A lone tryptophan, set on a strand beside a mostly helical surface, is the landmark of this site on a plasmid stabilization protein from Bacteroidota. The binder is a nanobody (VHH), numbered sequentially along its chain. All structures here are computed, and each change in binding reflects how a prediction model rates the variant's interface, with nothing measured.

Target: MEITVLWSDSAISDLQDIHDYYLAKASLKVANKIVTYIVDKSLLLSKNPRIGQTETLLKHKKEEIRYLVEGNYKIVYVIEGQIVFIATIFDCRQDPNKLAKKKI

Starting nanobody: EVQLVESGGGVVQPGGSLRLSCAASGFTFELAIMSWVRQAPGKGPEWVSSIFFFGGTTYYADSVKGRFTISRDNSKNTLYLQMNSLRPEDTALYYCARTWAAFDGDYDKSSQGTLVTVSS

This is the structural model for those sequences.
Amino acid sequence: MEITVLWSDSAISDLQDIHDYYLAKASLKVANKIVTYIVDKSLLLSKNPRIGQTETLLKHKKEEIRYLVEGNYKIVYVIEGQIVFIATIFDCRQDPNKLAKKKI
Amino acid sequence: EVQLVESGGGVVQPGGSLRLSCAASGFTFELAIMSWVRQAPGKGPEWVSSIFFFGGTTYYADSVKGRFTISRDNSKNTLYLQMNSLRPEDTALYYCARTWAAFDGDYDKSSQGTLVTVSS
């Protein structure tokens, strides 16, 4: 049984925003490294989708929502059967209520 | 096992064009930032261009901006570099890499490359 990891348009946009931030603040090399570490962390989910912690801030009745942490970022994902859906990449330095308000 | 195989190099006159290809396997291609890096004789590696995950934003070194175009075909796991208006200083061994800094930890690049020679 293969676990398929898919990325939402929102999560892809979050990666671009993170990359833009570090490109401006540091360098292309640093920006590339940071977003690559996030993506590489998410690939662990193809072998074990429940390795992340339960995200209790996102009380959706139908979805199993978990997260992994890489640096300052939560990789927030939904498990549905044999699919892991990367919903958002959230900066942990932000107000956690911003995550609770996101539509996943 | 990550594999990156470049092709499309050759000898061309100044002002000419070449298109390089990089066939990739052993990783999820669309989830990688892909780059072209070149190494001229007797010099260190020089970053040329990068393309973001999925084929989004492209980035270029100032020395090639406006002349080179990076692109990717995720259905074929293939990275491209279209090189136009070639100059003698573009002569180098060109290789593709997963991420900008292939020696920074867990990132891989081709060990072979493809030679581009621009000369009269």

Initially, binder Phe54 rests against that tryptophan, Trp7, and target Ile12. Binder Leu31, Phe52, Phe53, Thr57 and Tyr59 cover the adjoining helical surface, while binder Ile33 and Trp47 meet target Asn32 and Leu28, respectively. Each candidate carries swaps in the nanobody and is compared with the template, the best design so far, from which it is made.

Swapping phenylalanine 52 to tyrosine and tryptophan 100 to tyrosine gives a predicted loss. In the template, Phe52 lies against target Leu15, Gln16 and His19, while Trp100 has no steady partner. The candidate cannot be placed confidently on the target, and the two effects cannot be separated here.

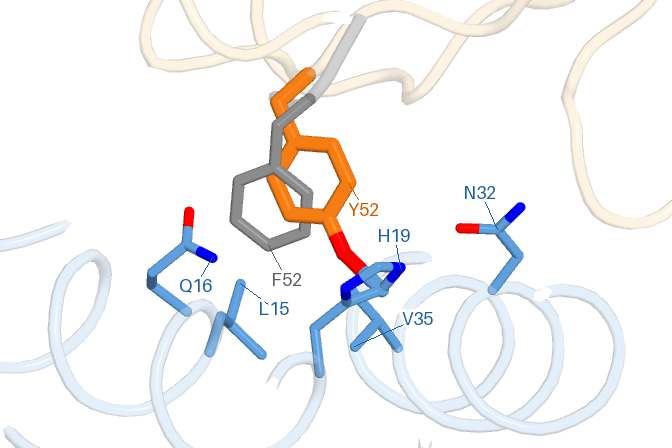
Phenylalanine 52 to tyrosine near target Leu15, Gln16 and His19, with the old side chain gray, the new one orange and target residues blue. Each close-up shows one of several predicted models, with close polar atoms joined by dashes; some don't hold up in repeat predictions, and the text doesn't count them.

With phenylalanine 53 to aspartate and aspartate 104 to tyrosine, the candidate ranks far lower. Binder Phe53 covers target Leu15, Val35 and Val39, whereas Asp104 only grazes target Lys29 and Lys33. No reliable pose emerges. Burying a charge in that greasy patch is a plausible cost, though either swap could contribute.

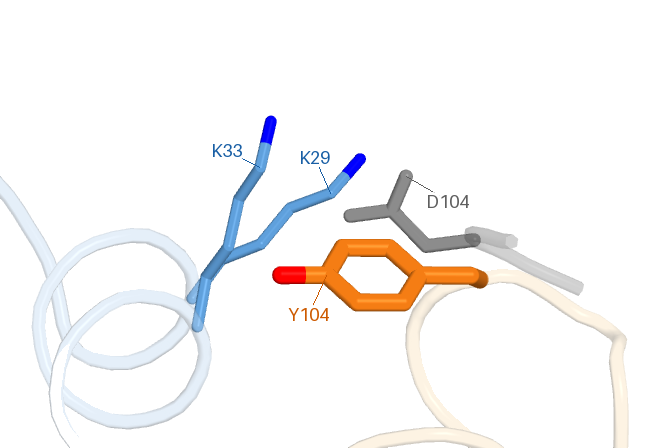
Aspartate 104 to tyrosine, beside target Lys29 and Lys33.

Changing tyrosine 59 to glutamine brings a large predicted loss. The tyrosine hydrogen-bonds to target Gln16 and His19 and leans on His19 and Leu23. The new complex is uncertain, but since glutamine can also form hydrogen bonds, the ring's reach and packing are probably what it lacks.

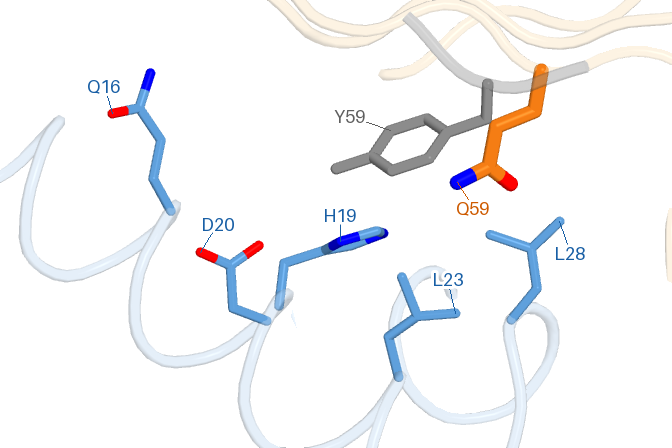
Tyrosine 59 to glutamine, with target Gln16, His19 and Leu23.

The swap of aspartate 104 to glutamine underperforms in silico. Asp104 merely brushes target Lys29 and Lys33, and the variant has no dependable pose, so contacts explain little. Losing a negative charge near two lysines may matter.

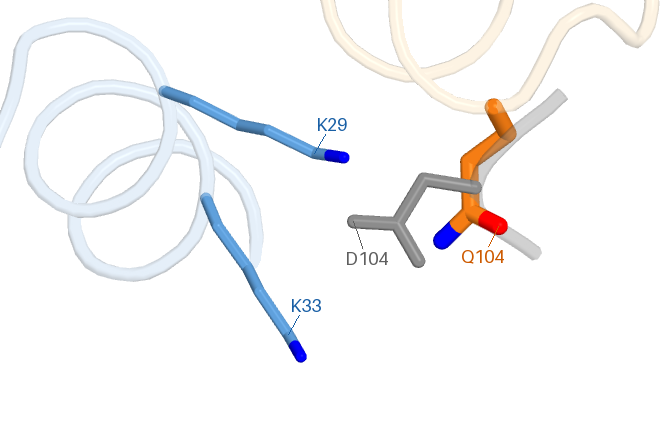
Aspartate 104 to glutamine, near target Lys29 and Lys33.

On its own, phenylalanine 52 to tyrosine ranks lower. This adds just a hydroxyl to the ring seated against target Leu15, Gln16 and His19. The model settles on no clear arrangement, but the spot may lack room or a partner for a polar group.

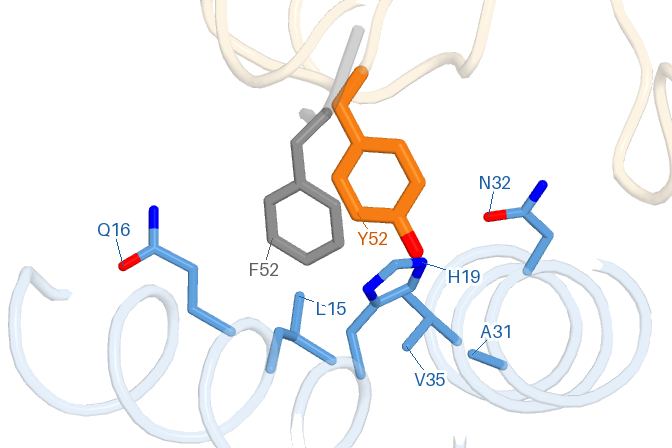
Phenylalanine 52 to tyrosine, among target Leu15, His19, Ala31 and Val35.

A candidate combining phenylalanine 52 to serine with phenylalanine 53 to tyrosine is expected to be a much weaker binder. Both original rings touch target Leu15, with Phe52 also reaching target His19 and Phe53 the two valines. With no trustworthy pose, lost bulk at 52 and added polarity at 53 both remain possible causes.

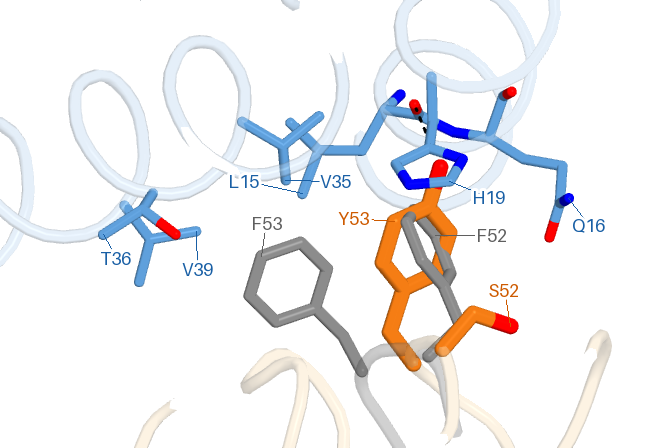
Phenylalanine 52 to serine and phenylalanine 53 to tyrosine, with target Leu15, His19, Val35 and Val39.

Taking aspartate 104 to tryptophan produces a predicted loss. A large neutral ring replaces the acid skimming target Lys29 and Lys33, and the binding geometry is unresolved. As with glutamine, the missing charge could be responsible.

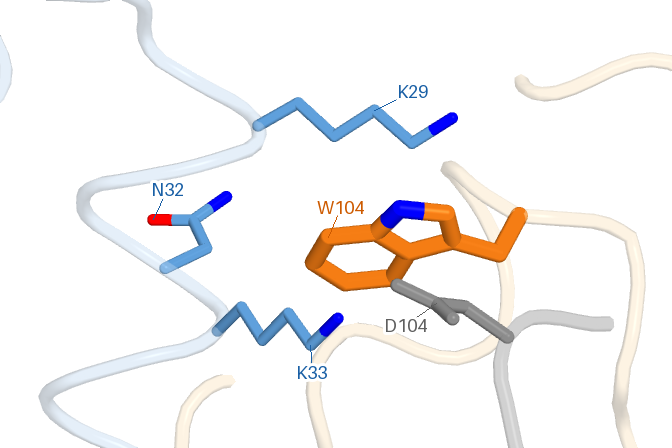
Aspartate 104 to tryptophan, by target Lys29, Asn32 and Lys33.

Swapping phenylalanine 103 to aspartate outperforms the template in silico. The phenylalanine has no consistent contact, while the aspartate forms a salt bridge with target Lys29. Trading an idle hydrophobic ring for a complementary charge likely explains the gain, and Asp103 joins the template.

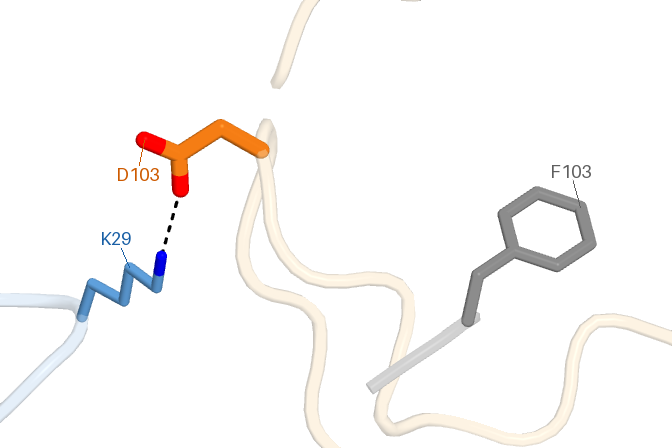
Phenylalanine 103 to aspartate near target Lys29, with the old binder laid onto the new pose.

Together, tyrosine 59 to lysine and threonine 99 to asparagine rank far lower. In this template, Tyr59 hydrogen-bonds to target His19 and nestles against His19, Leu23 and Leu28, while binder Thr99 touches target Thr36. The candidate lacks a convincing pose. Lysine seems a poor stand-in for the ring, but its share is not isolated.

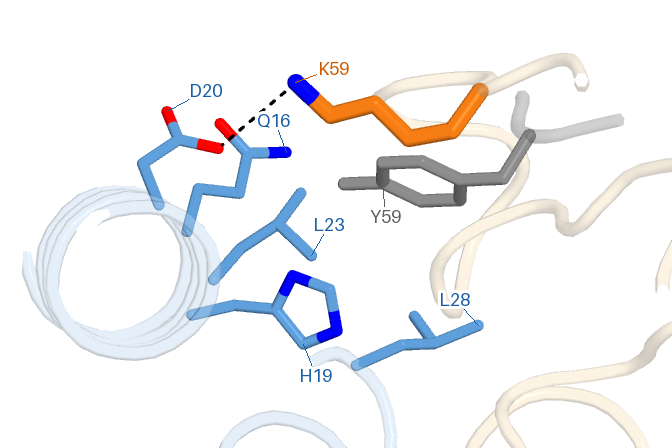
Tyrosine 59 to lysine, with target His19, Leu23 and Leu28.

On the Asp103 template, phenylalanine 52 to tyrosine gives a large predicted loss. Phe52 still sits against target Leu15, Gln16 and His19, and the tyrosine version again cannot be placed reliably. The added aspartate apparently does not offset the hydroxyl.

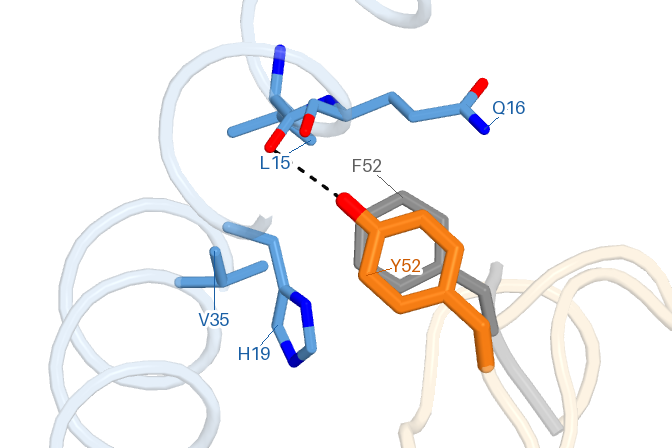
Phenylalanine 52 to tyrosine, beside target Leu15, Gln16, His19 and Val35.

The candidate with phenylalanine 53 to methionine and threonine 57 to serine ranks higher. Met53 keeps target Val35 and Val39 but lets go of Leu15, and Ser57 preserves the hydrogen bond to target Gln16. Elsewhere, binder Thr99 shifts from target Thr36 to Asn32, and binder Ala101 and Asp104 leave target Lys29. These contacts do not explain the gain, although flexible methionine may fit the valines more comfortably. Both swaps carry forward, with neither credited alone.

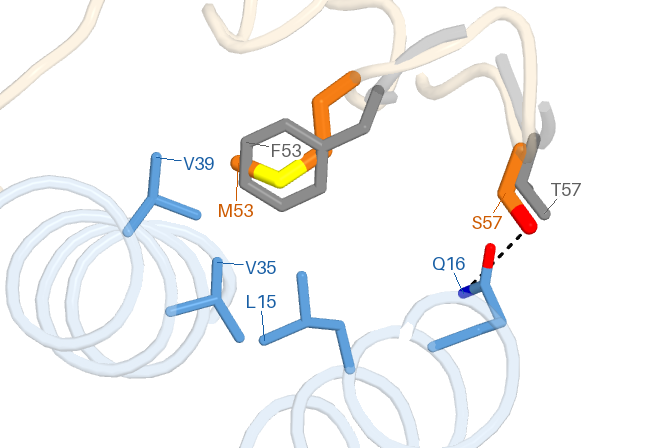
Phenylalanine 53 to methionine and threonine 57 to serine, with target Leu15, Gln16, Val35 and Val39.

Pairing tyrosine 59 to arginine with aspartate 104 to proline underperforms badly in silico. Arg59 makes a salt bridge to target Asp20 and retains Leu23, but gives up His19 and Leu28. Binder Trp47 also loses target Leu28. Position 104 has no lasting contact either way, though proline could distort its loop. A new salt bridge evidently need not repay what is given up.

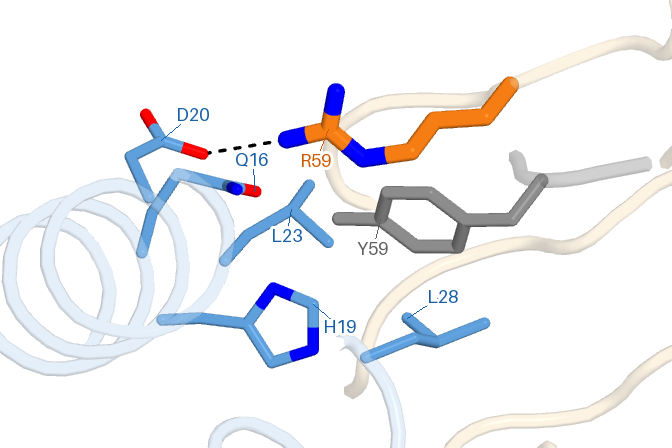
Tyrosine 59 to arginine, among target His19, Asp20, Leu23 and Leu28.

Swapping isoleucine 33 to histidine and phenylalanine 54 to tryptophan yields a large predicted loss. Ile33 lies against target Asn32, and Phe54 against target Trp7 and Ile12. The model finds no secure placement for the variant. Either larger side chain might crowd its spot.

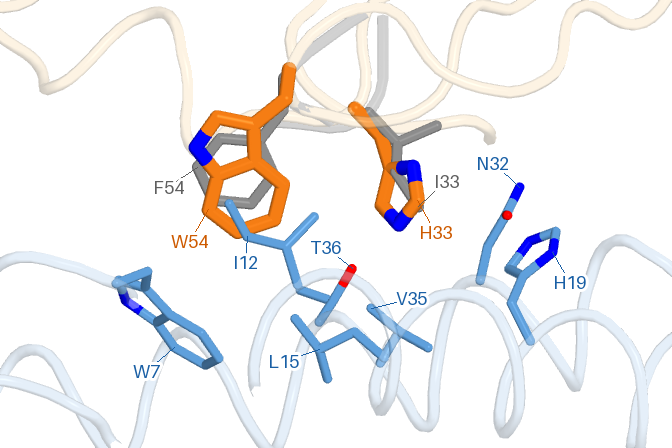
Isoleucine 33 to histidine and phenylalanine 54 to tryptophan, with target Trp7, Ile12 and Asn32.

Changing aspartate 104 to threonine leaves the ranking about the same. Neither side chain holds a steady contact, although binder Trp100 now meets target Tyr37. The charge may matter less now that position 104 has left the lysines and Asp103 is present. The template keeps Asp104.

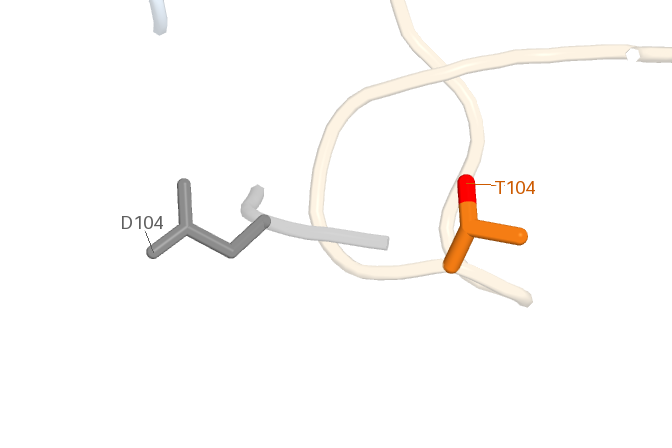
Aspartate 104 to threonine, with the old binder laid onto the new pose and no target residue near enough to draw.

With phenylalanine 52 to glutamine and tyrosine 59 to threonine, the candidate is expected to be a far weaker binder. Both rings on target His19 disappear: Phe52, which also covers target Leu15, Gln16 and Val35, and Tyr59, which reaches target Leu23 and Leu28. The resulting pose is uncertain, and smaller polar side chains probably cannot replace that packing.

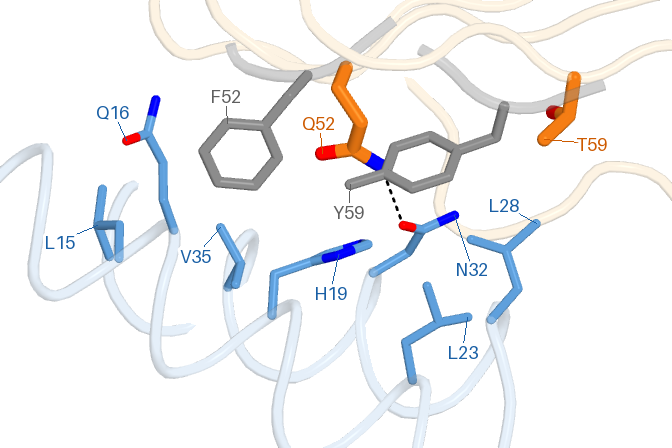
Phenylalanine 52 to glutamine and tyrosine 59 to threonine, with target Leu15, His19, Leu23 and Leu28.

On the template carrying Met53 and Ser57, phenylalanine 52 to tyrosine ranks far lower. Target Leu15, Gln16, His19 and Val35 surround the original ring, and the variant's position remains unresolved. Changing the neighbouring binder residues seems not to accommodate the hydroxyl.

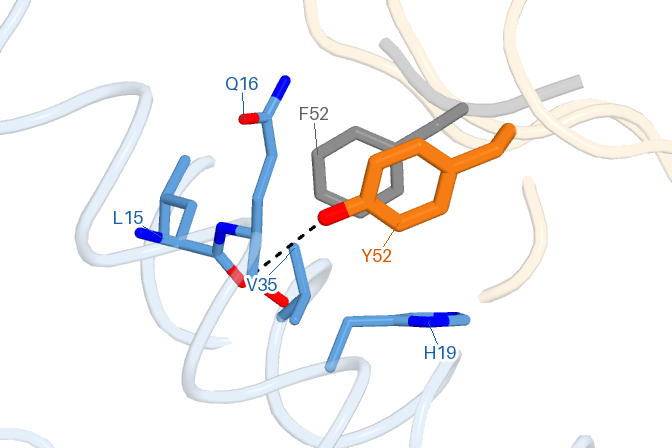
Phenylalanine 52 to tyrosine, among target Leu15, Gln16, His19 and Val35.

Combining leucine 31 to glutamate with tryptophan 100 to valine brings a predicted gain. Glu31 keeps target Val39 but loses Leu43. Trp100 only grazes target Thr36, and Val100 skims Thr36 and Lys33. Nearby, binder Ala101 now rests on target Thr36, the backbone of binder Ala102 hydrogen-bonds to target Lys33, and binder Asp103 hydrogen-bonds to target Tyr37. The smaller valine may let this loop settle closer, though neither swap is tested alone. Both are kept.

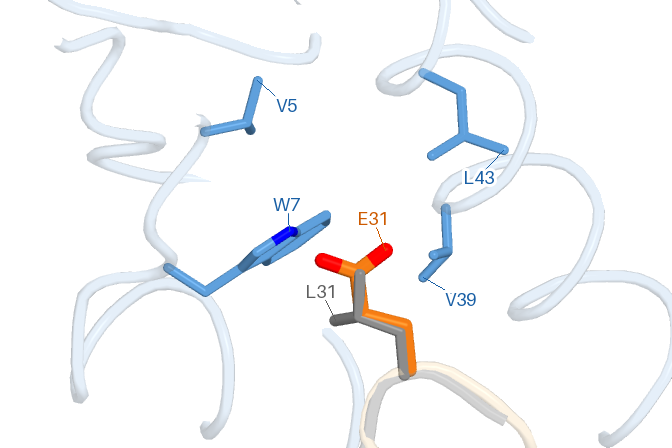
Leucine 31 to glutamate, near target Val5, Trp7, Val39 and Leu43.

That candidate is the best overall. Carrying Glu31, Met53, Ser57, Val100 and Asp103, it ranks far higher than the start and has a confidently predicted interface.

Final nanobody: EVQLVESGGGVVQPGGSLRLSCAASGFTFEEAIMSWVRQAPGKGPEWVSSIFMFGGSTYYADSVKGRFTISRDNSKNTLYLQMNSLRPEDTALYYCARTVAADDGDYDKSSQGTLVTVSS

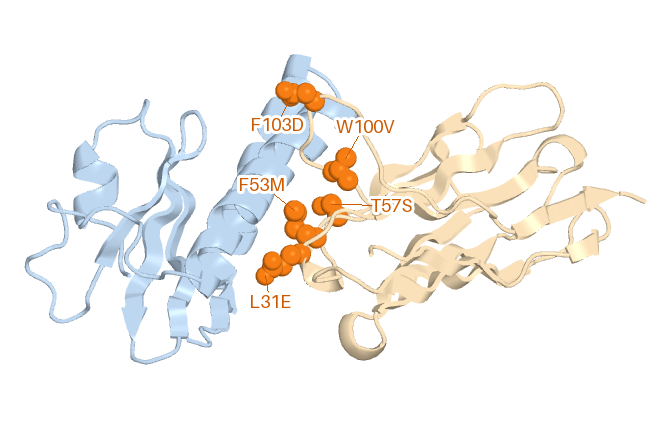
The whole final complex, with the target pale blue, the binder pale orange and side chains that differ from the start as orange spheres.

For this target, the predictions favor an aromatic core: binder Phe52 against target Leu15, Gln16 and His19, and binder Tyr59 hydrogen-bonding to target Gln16 and His19 while covering Leu23 and Leu28. Around it, they favor hydrophobic side chains, with binder Phe54 on target Trp7 and Ile12, Met53 on target Val35 and Val39, Ile33 on target Asn32 and Trp47 on target Leu28. A small hydroxyl-bearing residue at binder position 57 serves target Gln16.

Opposite target Lys29 and Lys33, they favor an acidic binder loop, perhaps with little bulk at position 100. In the final model, binder Asp106 makes the salt bridges to both lysines, the backbone at Ala102 and Gly105 hydrogen-bonds to target Lys33, and Asp103 turns to target Tyr37. The predictions argue against polar groups at binder position 52, even tyrosine's single hydroxyl, and against replacing the ring at 59. On the weaker evidence of paired swaps, they also disfavor aspartate or tyrosine at 53, histidine at 33 and tryptophan at 54.